A tyrosine on a strand, with a valine nearby and arginines around it, marks this site on the bacterial EndoU nuclease domain-containing protein from Actinomycetaceae. Every structure and binding outcome described here is computed rather than measured.

Target sequence: MAFVHPPGADTSRFKIPPERMSEIPGGWPSDVPPLRVREWNHILYGDKRGGGHLTGYGWTHDRPEFPADWTPQVIRDATETVLRENPLIHRGGPVYRSDGTVNGVSLLVYVTRKQGNLYISGVFPT

Starting design, a 63-residue minibinder: PPEPLDIDFSDLDDPRRYAAHVAQLRRVAARAPEMAAQAARVDWGSKDQVLELAFEYDERYNP

Modelled complex:
Amino acid sequence: MAFVHPPGADTSRFKIPPERMSEIPGGWPSDVPPLRVREWNHILYGDKRGGGHLTGYGWTHDRPEFPADWTPQVIRDATETVLRENPLIHRGGPVYRSDGTVNGVSLLVYVTRKQGNLYISGVFPT
Amino acid sequence: PPEPLDIDFSDLDDPRRYAAHVAQLRRVAARAPEMAAQAARVDWGSKDQVLELAFEYDERYNP
């Protein structure tokens, strides 16, 4: 299925899924909240619920995008850095967030509690 | 089948997007037979209770 870019759009900003990853670049450490491949692809490329924060993918849901030179590997490393260097702050119900700045980019890392376990549920720049 | 709930965490920090999310949740949960009684007990001014309902709804109906 082919997606159609919005009329008059700068096409360098509007990419078409489905560039999806089968794994997290470099793996994921066991001592921070887990990052599942499903949430990783939601963060990068988006899905029907939202997401899409890799450059070119935010347009379908009007989402903020990481800088163009931030590859998936850079985003993955920055996410780990934020979680290791910043506290998780309760935001409401099962939702927590860690806020950090990496290489001049401010980003929010959302972590959700499910049945007593935490998992990363969102990452995006501010 | 019950209507999917669109949840994206960027909406939690924008009061207008949060309010729209709450309105959607309130509407869809009231129509979901498995959750309508729970939704009727929610304090809709409590972010904690609203988000707990939202994520339970999402897990149940929006895989």

The binder meets the target mainly through an early loop and its third helix. All mutations are in the binder.

## Round 1: D13P + F55I

In the binder's loop, Asp13 forms salt bridges with target Arg91 and Arg97 and a hydrogen bond to target Tyr110. On helix 3, Phe55 rests against target Pro94, Val95 and Thr112.

With D13P + F55I, predicted binding moves downward, and the starting design remains the running best. The variant has no reliable placement. Removing an acid from beside the arginines is a plausible cost, though neither mutation is tested alone.

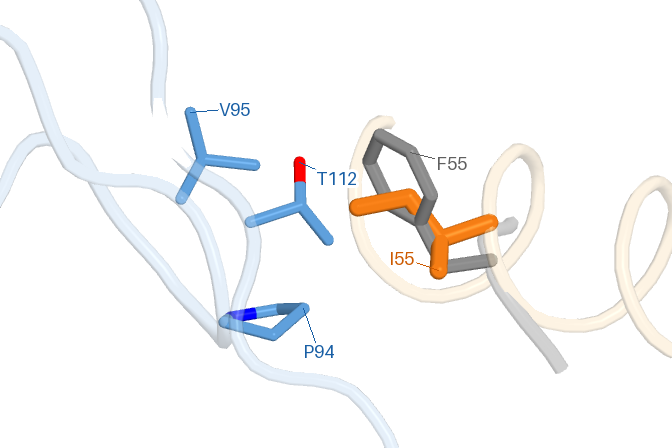
F55I, with the old side chain gray, the new one orange, and target Pro94, Val95 and Thr112 blue. Dashes in these pictures mark polar contacts in a single prediction; the text follows the consensus of the predictions, so the two can differ.

## Round 2: D48Y + L51V

On helix 3, Asp48 hydrogen-bonds to the backbone of target Gly93, while Leu51 lies against target Gly92 and Val95.

D48Y + L51V is predicted to be a far worse binder and is dropped. Its position on the target is uncertain. Tyrosine may be too bulky for this glycine-rich turn, and valine may reach it poorly.

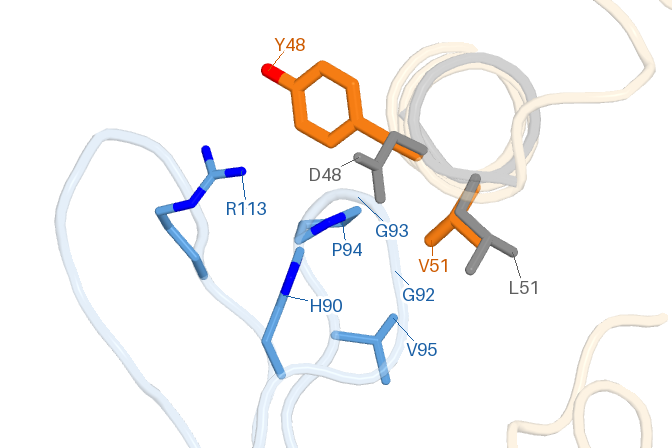
D48Y + L51V laid onto the earlier design's pose, beside target Gly92, Gly93 and Val95.

## Round 3: D11Q + D48H

The binder's loop residue Asp11 pairs with target Arg63, and its Asp48 holds the backbone of target Gly93.

Introduced into the running best, D11Q + D48H produces a loss in predicted binding and is set aside. No dependable arrangement emerges. Both mutations remove negative charge, which may weaken attraction to this basic surface.

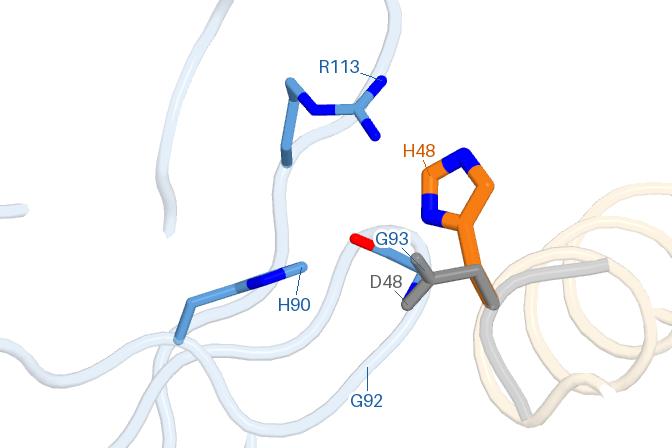
D48H laid onto the earlier design's pose, near target His90, Gly92, Gly93 and Arg113.

## Round 4: R17A + N62R

Arg17, on binder helix 1, pairs with target Asp62 but sits near the like charge of target Arg63. The binder's Asn62 only grazes target Lys48 and Arg49.

Predicted binding stays about level with R17A + N62R, so the running best stands. Ala17 makes no lasting contact. The new Arg62 pairs with target Glu39 but lies against target Arg38 and near target Arg49, while binder Glu59 gains salt bridges to target Arg36 and Arg38. Attraction and repulsion may roughly cancel.

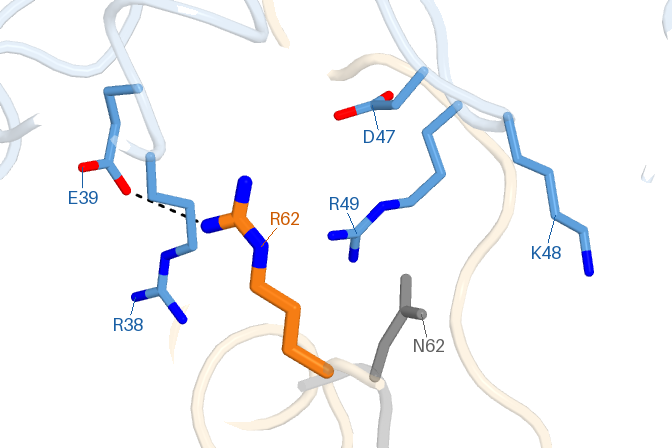
N62R with target Arg38, Glu39, Lys48 and Arg49.

## Round 5: D11V + L12V

These are neighbours in the binder's loop: Asp11 pairs with target Arg63, and Leu12 touches target Val95.

D11V + L12V is modelled as a better binder and becomes the running best. Val12 nestles against target Arg91, Val95 and Tyr110, while Val11 has no steady partner. Binder Asp8 stops packing against target Arg63, and binder Arg17 loses its bridge to target Asp62. The compact valine's fit at position 12 may outweigh these losses, although the credit cannot be divided.

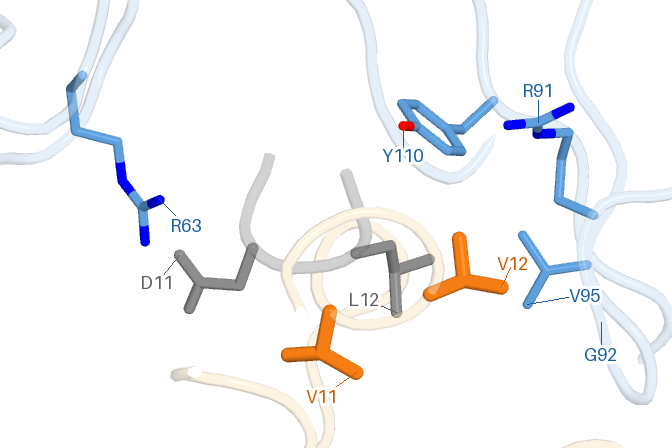
D11V + L12V with target Arg63, Arg91, Val95 and Tyr110.

## Round 6: K47D + L51T

On helix 3, Lys47 brushes target Arg91, and Leu51 rests on target Gly92.

Introduced into the running best, K47D + L51T lowers predicted binding and is not kept. The binder shifts, putting Asp47 against target Gly93 and Thr51 against target Pro94. Other contacts rearrange too: binder Asp48 trades its backbone hydrogen bond for a salt bridge to target Arg113, and binder Ser10 leaves target Phe124. The new contacts apparently fail to make up for the original seating.

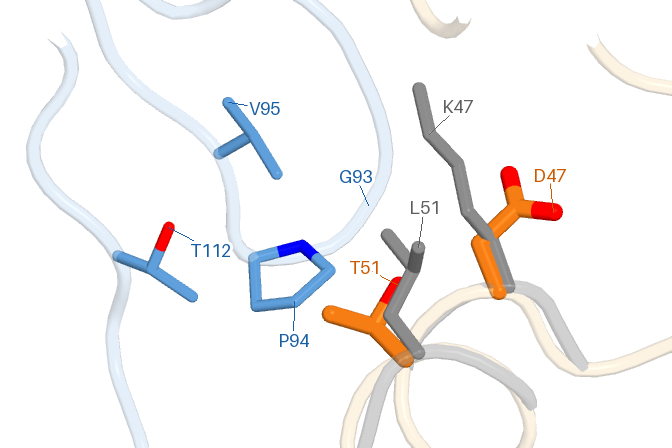
K47D + L51T, with the old binder laid onto the new pose, beside target Gly93, Pro94 and Val95.

## Round 7: D13F + D48S

The binder's Asp13 engages target Arg91, Arg97 and Tyr110, while its Asp48 bonds to target Gly93.

With D13F + D48S, predicted binding falls steeply, and the pair is discarded. The complex is too uncertain to read contacts from. Phenylalanine cannot form salt bridges, and serine may be too short for the backbone hydrogen bond.

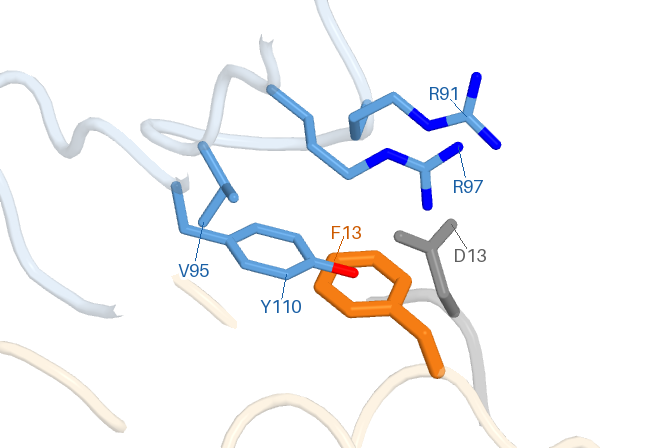
D13F with target Arg91, Val95, Arg97 and Tyr110.

## Round 8: D8G + V12K

In the binder's loop, Asp8 pairs with target Arg63, and Val12 sits against target Arg91, Val95 and Tyr110.

D8G + V12K is expected to be a worse binder and goes no further. Neither new residue holds a contact, and binder Ser10 loses target Phe124. Lysine probably suits a nonpolar patch edged by arginines poorly, and glycine may loosen the loop.

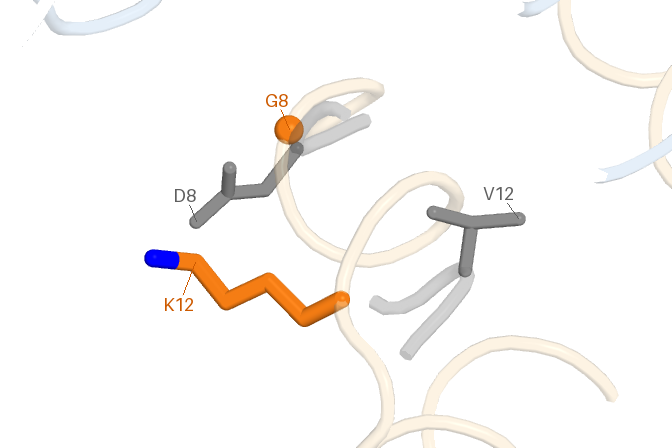
D8G + V12K, with the old binder laid onto the new pose and no target residue close enough to draw.

## Round 9: V12N + L51I

The binder's Val12 covers the patch around target Val95 and Tyr110, and its Leu51 meets target Gly92.

Introduced into the running best, V12N + L51I produces a large predicted loss in binding and is rejected. The binder cannot be placed with confidence. A polar amide may disrupt the loop's packing, and isoleucine's branching may fit the target's turn less well.

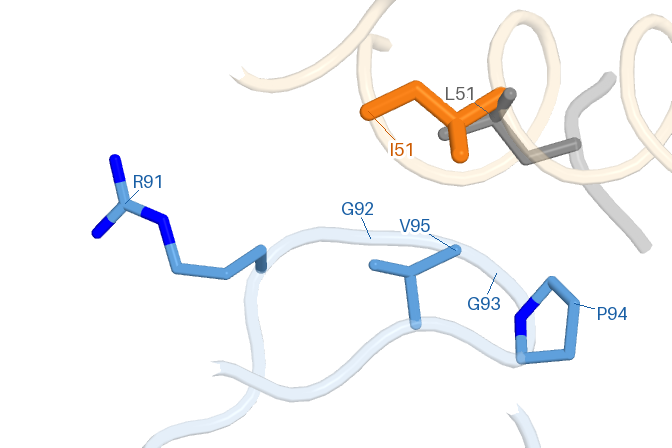
L51I beside the target stretch from Arg91 to Val95.

## Round 10: I7F + F55L

The binder's loop residue Ile7 has no regular contact, while its Phe55 lies on target Pro94, Val95 and Thr112.

With I7F + F55L, predicted binding moves sharply upward, and both mutations are carried forward. Leu55 meets target Pro94 and Lys114, while Phe7 has no steady partner. Binder Phe9 gains packing on target Val95, and binder Arg17 on target Arg63. Leucine may let the loop settle closer, but an indirect effect of Phe7 is also possible.

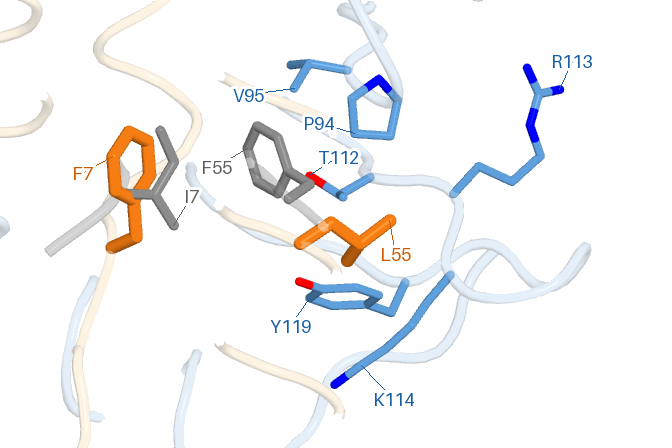
I7F + F55L with target Pro94, Val95, Thr112 and Lys114.

## Round 11: F9L + E59N

The binder's Phe9 touches target Val95 and Thr112. On helix 3, Glu59 lies along target Lys114 and Gln115.

F9L + E59N is computed to be a worse binder, leaving the running best unchanged. Leu9 keeps the same partners and Asn59 hydrogen-bonds to target Lys114, but binder Arg17 no longer packs against target Arg63. A smaller nonpolar surface or the missing negative charge could explain the decline.

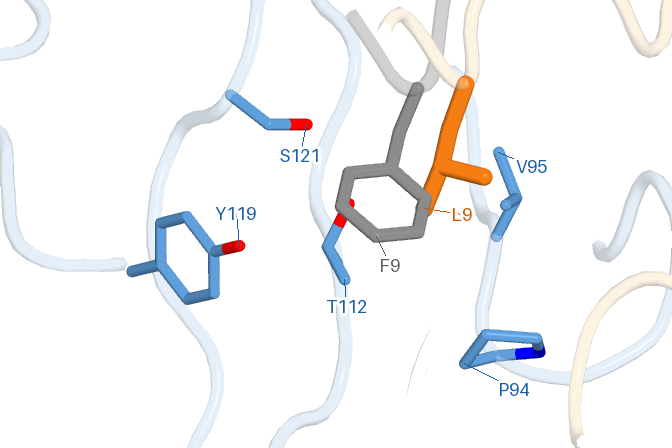
F9L with target Val95, Thr112, Tyr119 and Ser121.

## Round 12: S10V + E59K

The binder's loop residue Ser10 sits against target Tyr110 and Phe124, and its Glu59 against target Lys114 and Gln115.

Introduced into the running best, S10V + E59K greatly weakens predicted binding and is dropped. No trustworthy pose results. Lys59 may repel target Lys114, and valine may crowd the serine's space.

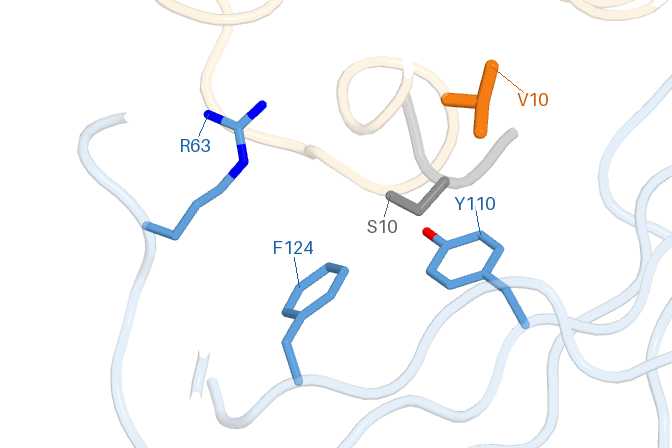
S10V with target Arg63, Tyr110 and Phe124.

## Round 13: S10F + R16E

The binder's Ser10 touches target Tyr110 and Phe124, whereas Arg16, on its first helix, has no consistent contact.

With S10F + R16E, predicted binding moves downward, and neither mutation is kept. Phe10 meets the same aromatic residues, and Glu16 remains unengaged. The contacts do not explain this loss.

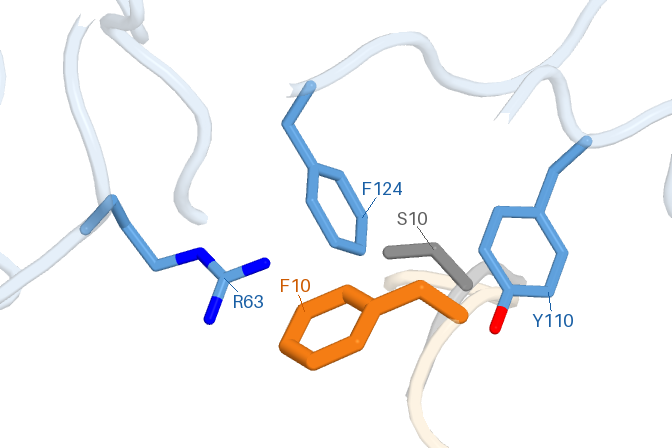
S10F with target Arg63, Tyr110 and Phe124.

## Round 14: R17D + Q24Y

On binder helix 1, Arg17 hydrogen-bonds to the backbone of target Arg49 and leans on target Arg63 despite their like charges. Binder Gln24 has no steady partner.

R17D + Q24Y is predicted to be a far worse binder and is discarded. Asp17 does form a salt bridge with target Arg63, and Tyr24 makes no lasting contact. Lost packing or an indirect effect of Tyr24 may be responsible, so a new salt bridge is no guarantee of improvement.

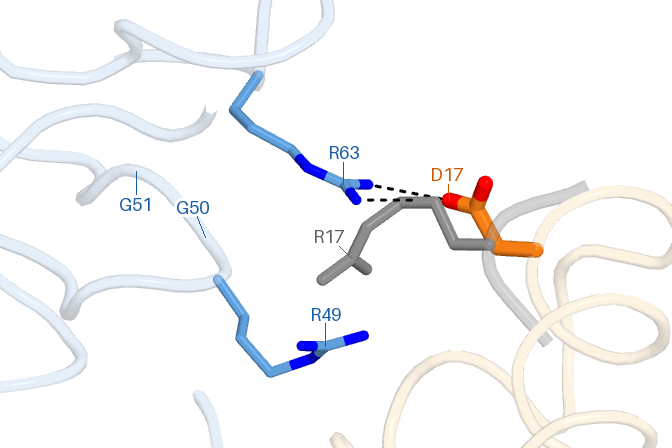
R17D with target Arg49, Gly50, Gly51 and Arg63.

## Round 15: D8R + D48Y

The binder's Asp8 now only skims target His42, Arg49, Gly50 and Gly51, while its Asp48 still bonds to target Gly93.

Introduced into the running best, D8R + D48Y produces a large loss in modelled binding and is left behind. Its placement is unresolved. The resemblance to round 2 casts suspicion on Tyr48, though Arg8 also brings positive charge toward a basic surface.

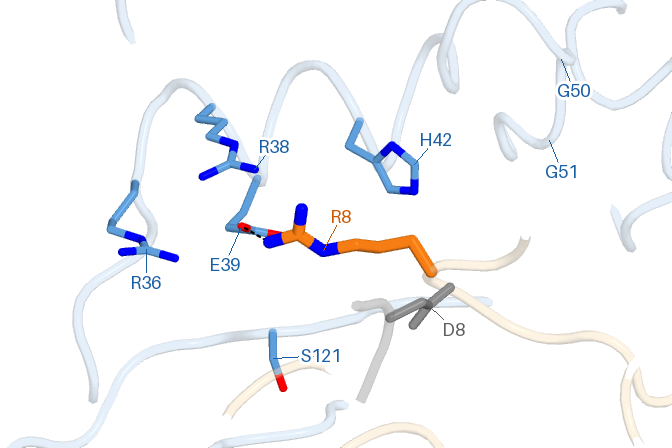
D8R with target Arg36, Arg38, Glu39 and His42.

## Round 16: R17L + N62G

The binder's Arg17 contacts target Arg63 and the backbone of target Arg49. Near the binder's end, Asn62 lightly touches target Arg38.

With R17L + N62G, predicted binding moves upward, and the variant becomes the running best. Leu17 rests on target Arg63 without the backbone hydrogen bond, and Gly62 has no steady contact. Binder Ser10 loses target Phe124, and binder Val12 loses target Arg91. Leucine plausibly preserves packing without charge repulsion, which neither alanine nor aspartate achieves here, though Gly62 may contribute.

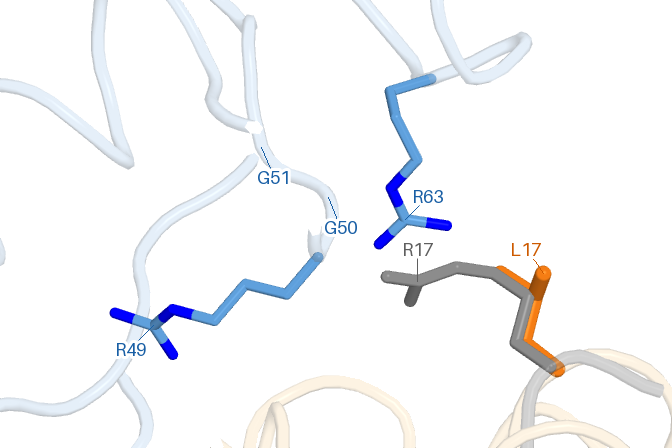
R17L with target Arg49, Gly50, Gly51 and Arg63.

## What the predictions favor

The overall best carries I7F + D11V + L12V + R17L + F55L + N62G. It is predicted to bind far better than the start, with a confidently modelled interface.

Final sequence: PPEPLDFDFSVVDDPRLYAAHVAQLRRVAARAPEMAAQAARVDWGSKDQVLELALEYDERYGP

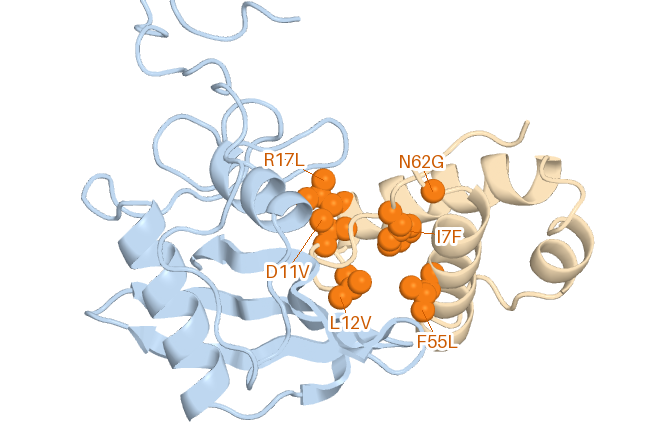
The whole final complex, with the target pale blue, the binder pale orange, and side chains that differ from the start as orange spheres.

Because mutations come in pairs, preferences at single positions are inferences. The predictions favor well-placed acids: binder Asp13 against target Arg91, Arg97 and Tyr110, binder Asp48 at the backbone of target Gly93, and binder Glu59 beside target Lys114. Binder Asp6 also pairs with target Arg38 and Arg49, and binder Glu52 with target Arg113, though neither is varied.

Around target Pro94, Val95 and Tyr110, the favored binder offers closely fitted packing: aromatic Phe9, small Ser10 and compact Val12 in the loop, with Leu51 and Leu55 on helix 3. Uncharged Leu17 suits the side of target Arg63. The changes to avoid, by these predictions, are replacing binder Asp13 or Asp48, making position 12 polar, enlarging position 10, putting a beta-branched residue at 51, and adding positive charge at 8 or 59.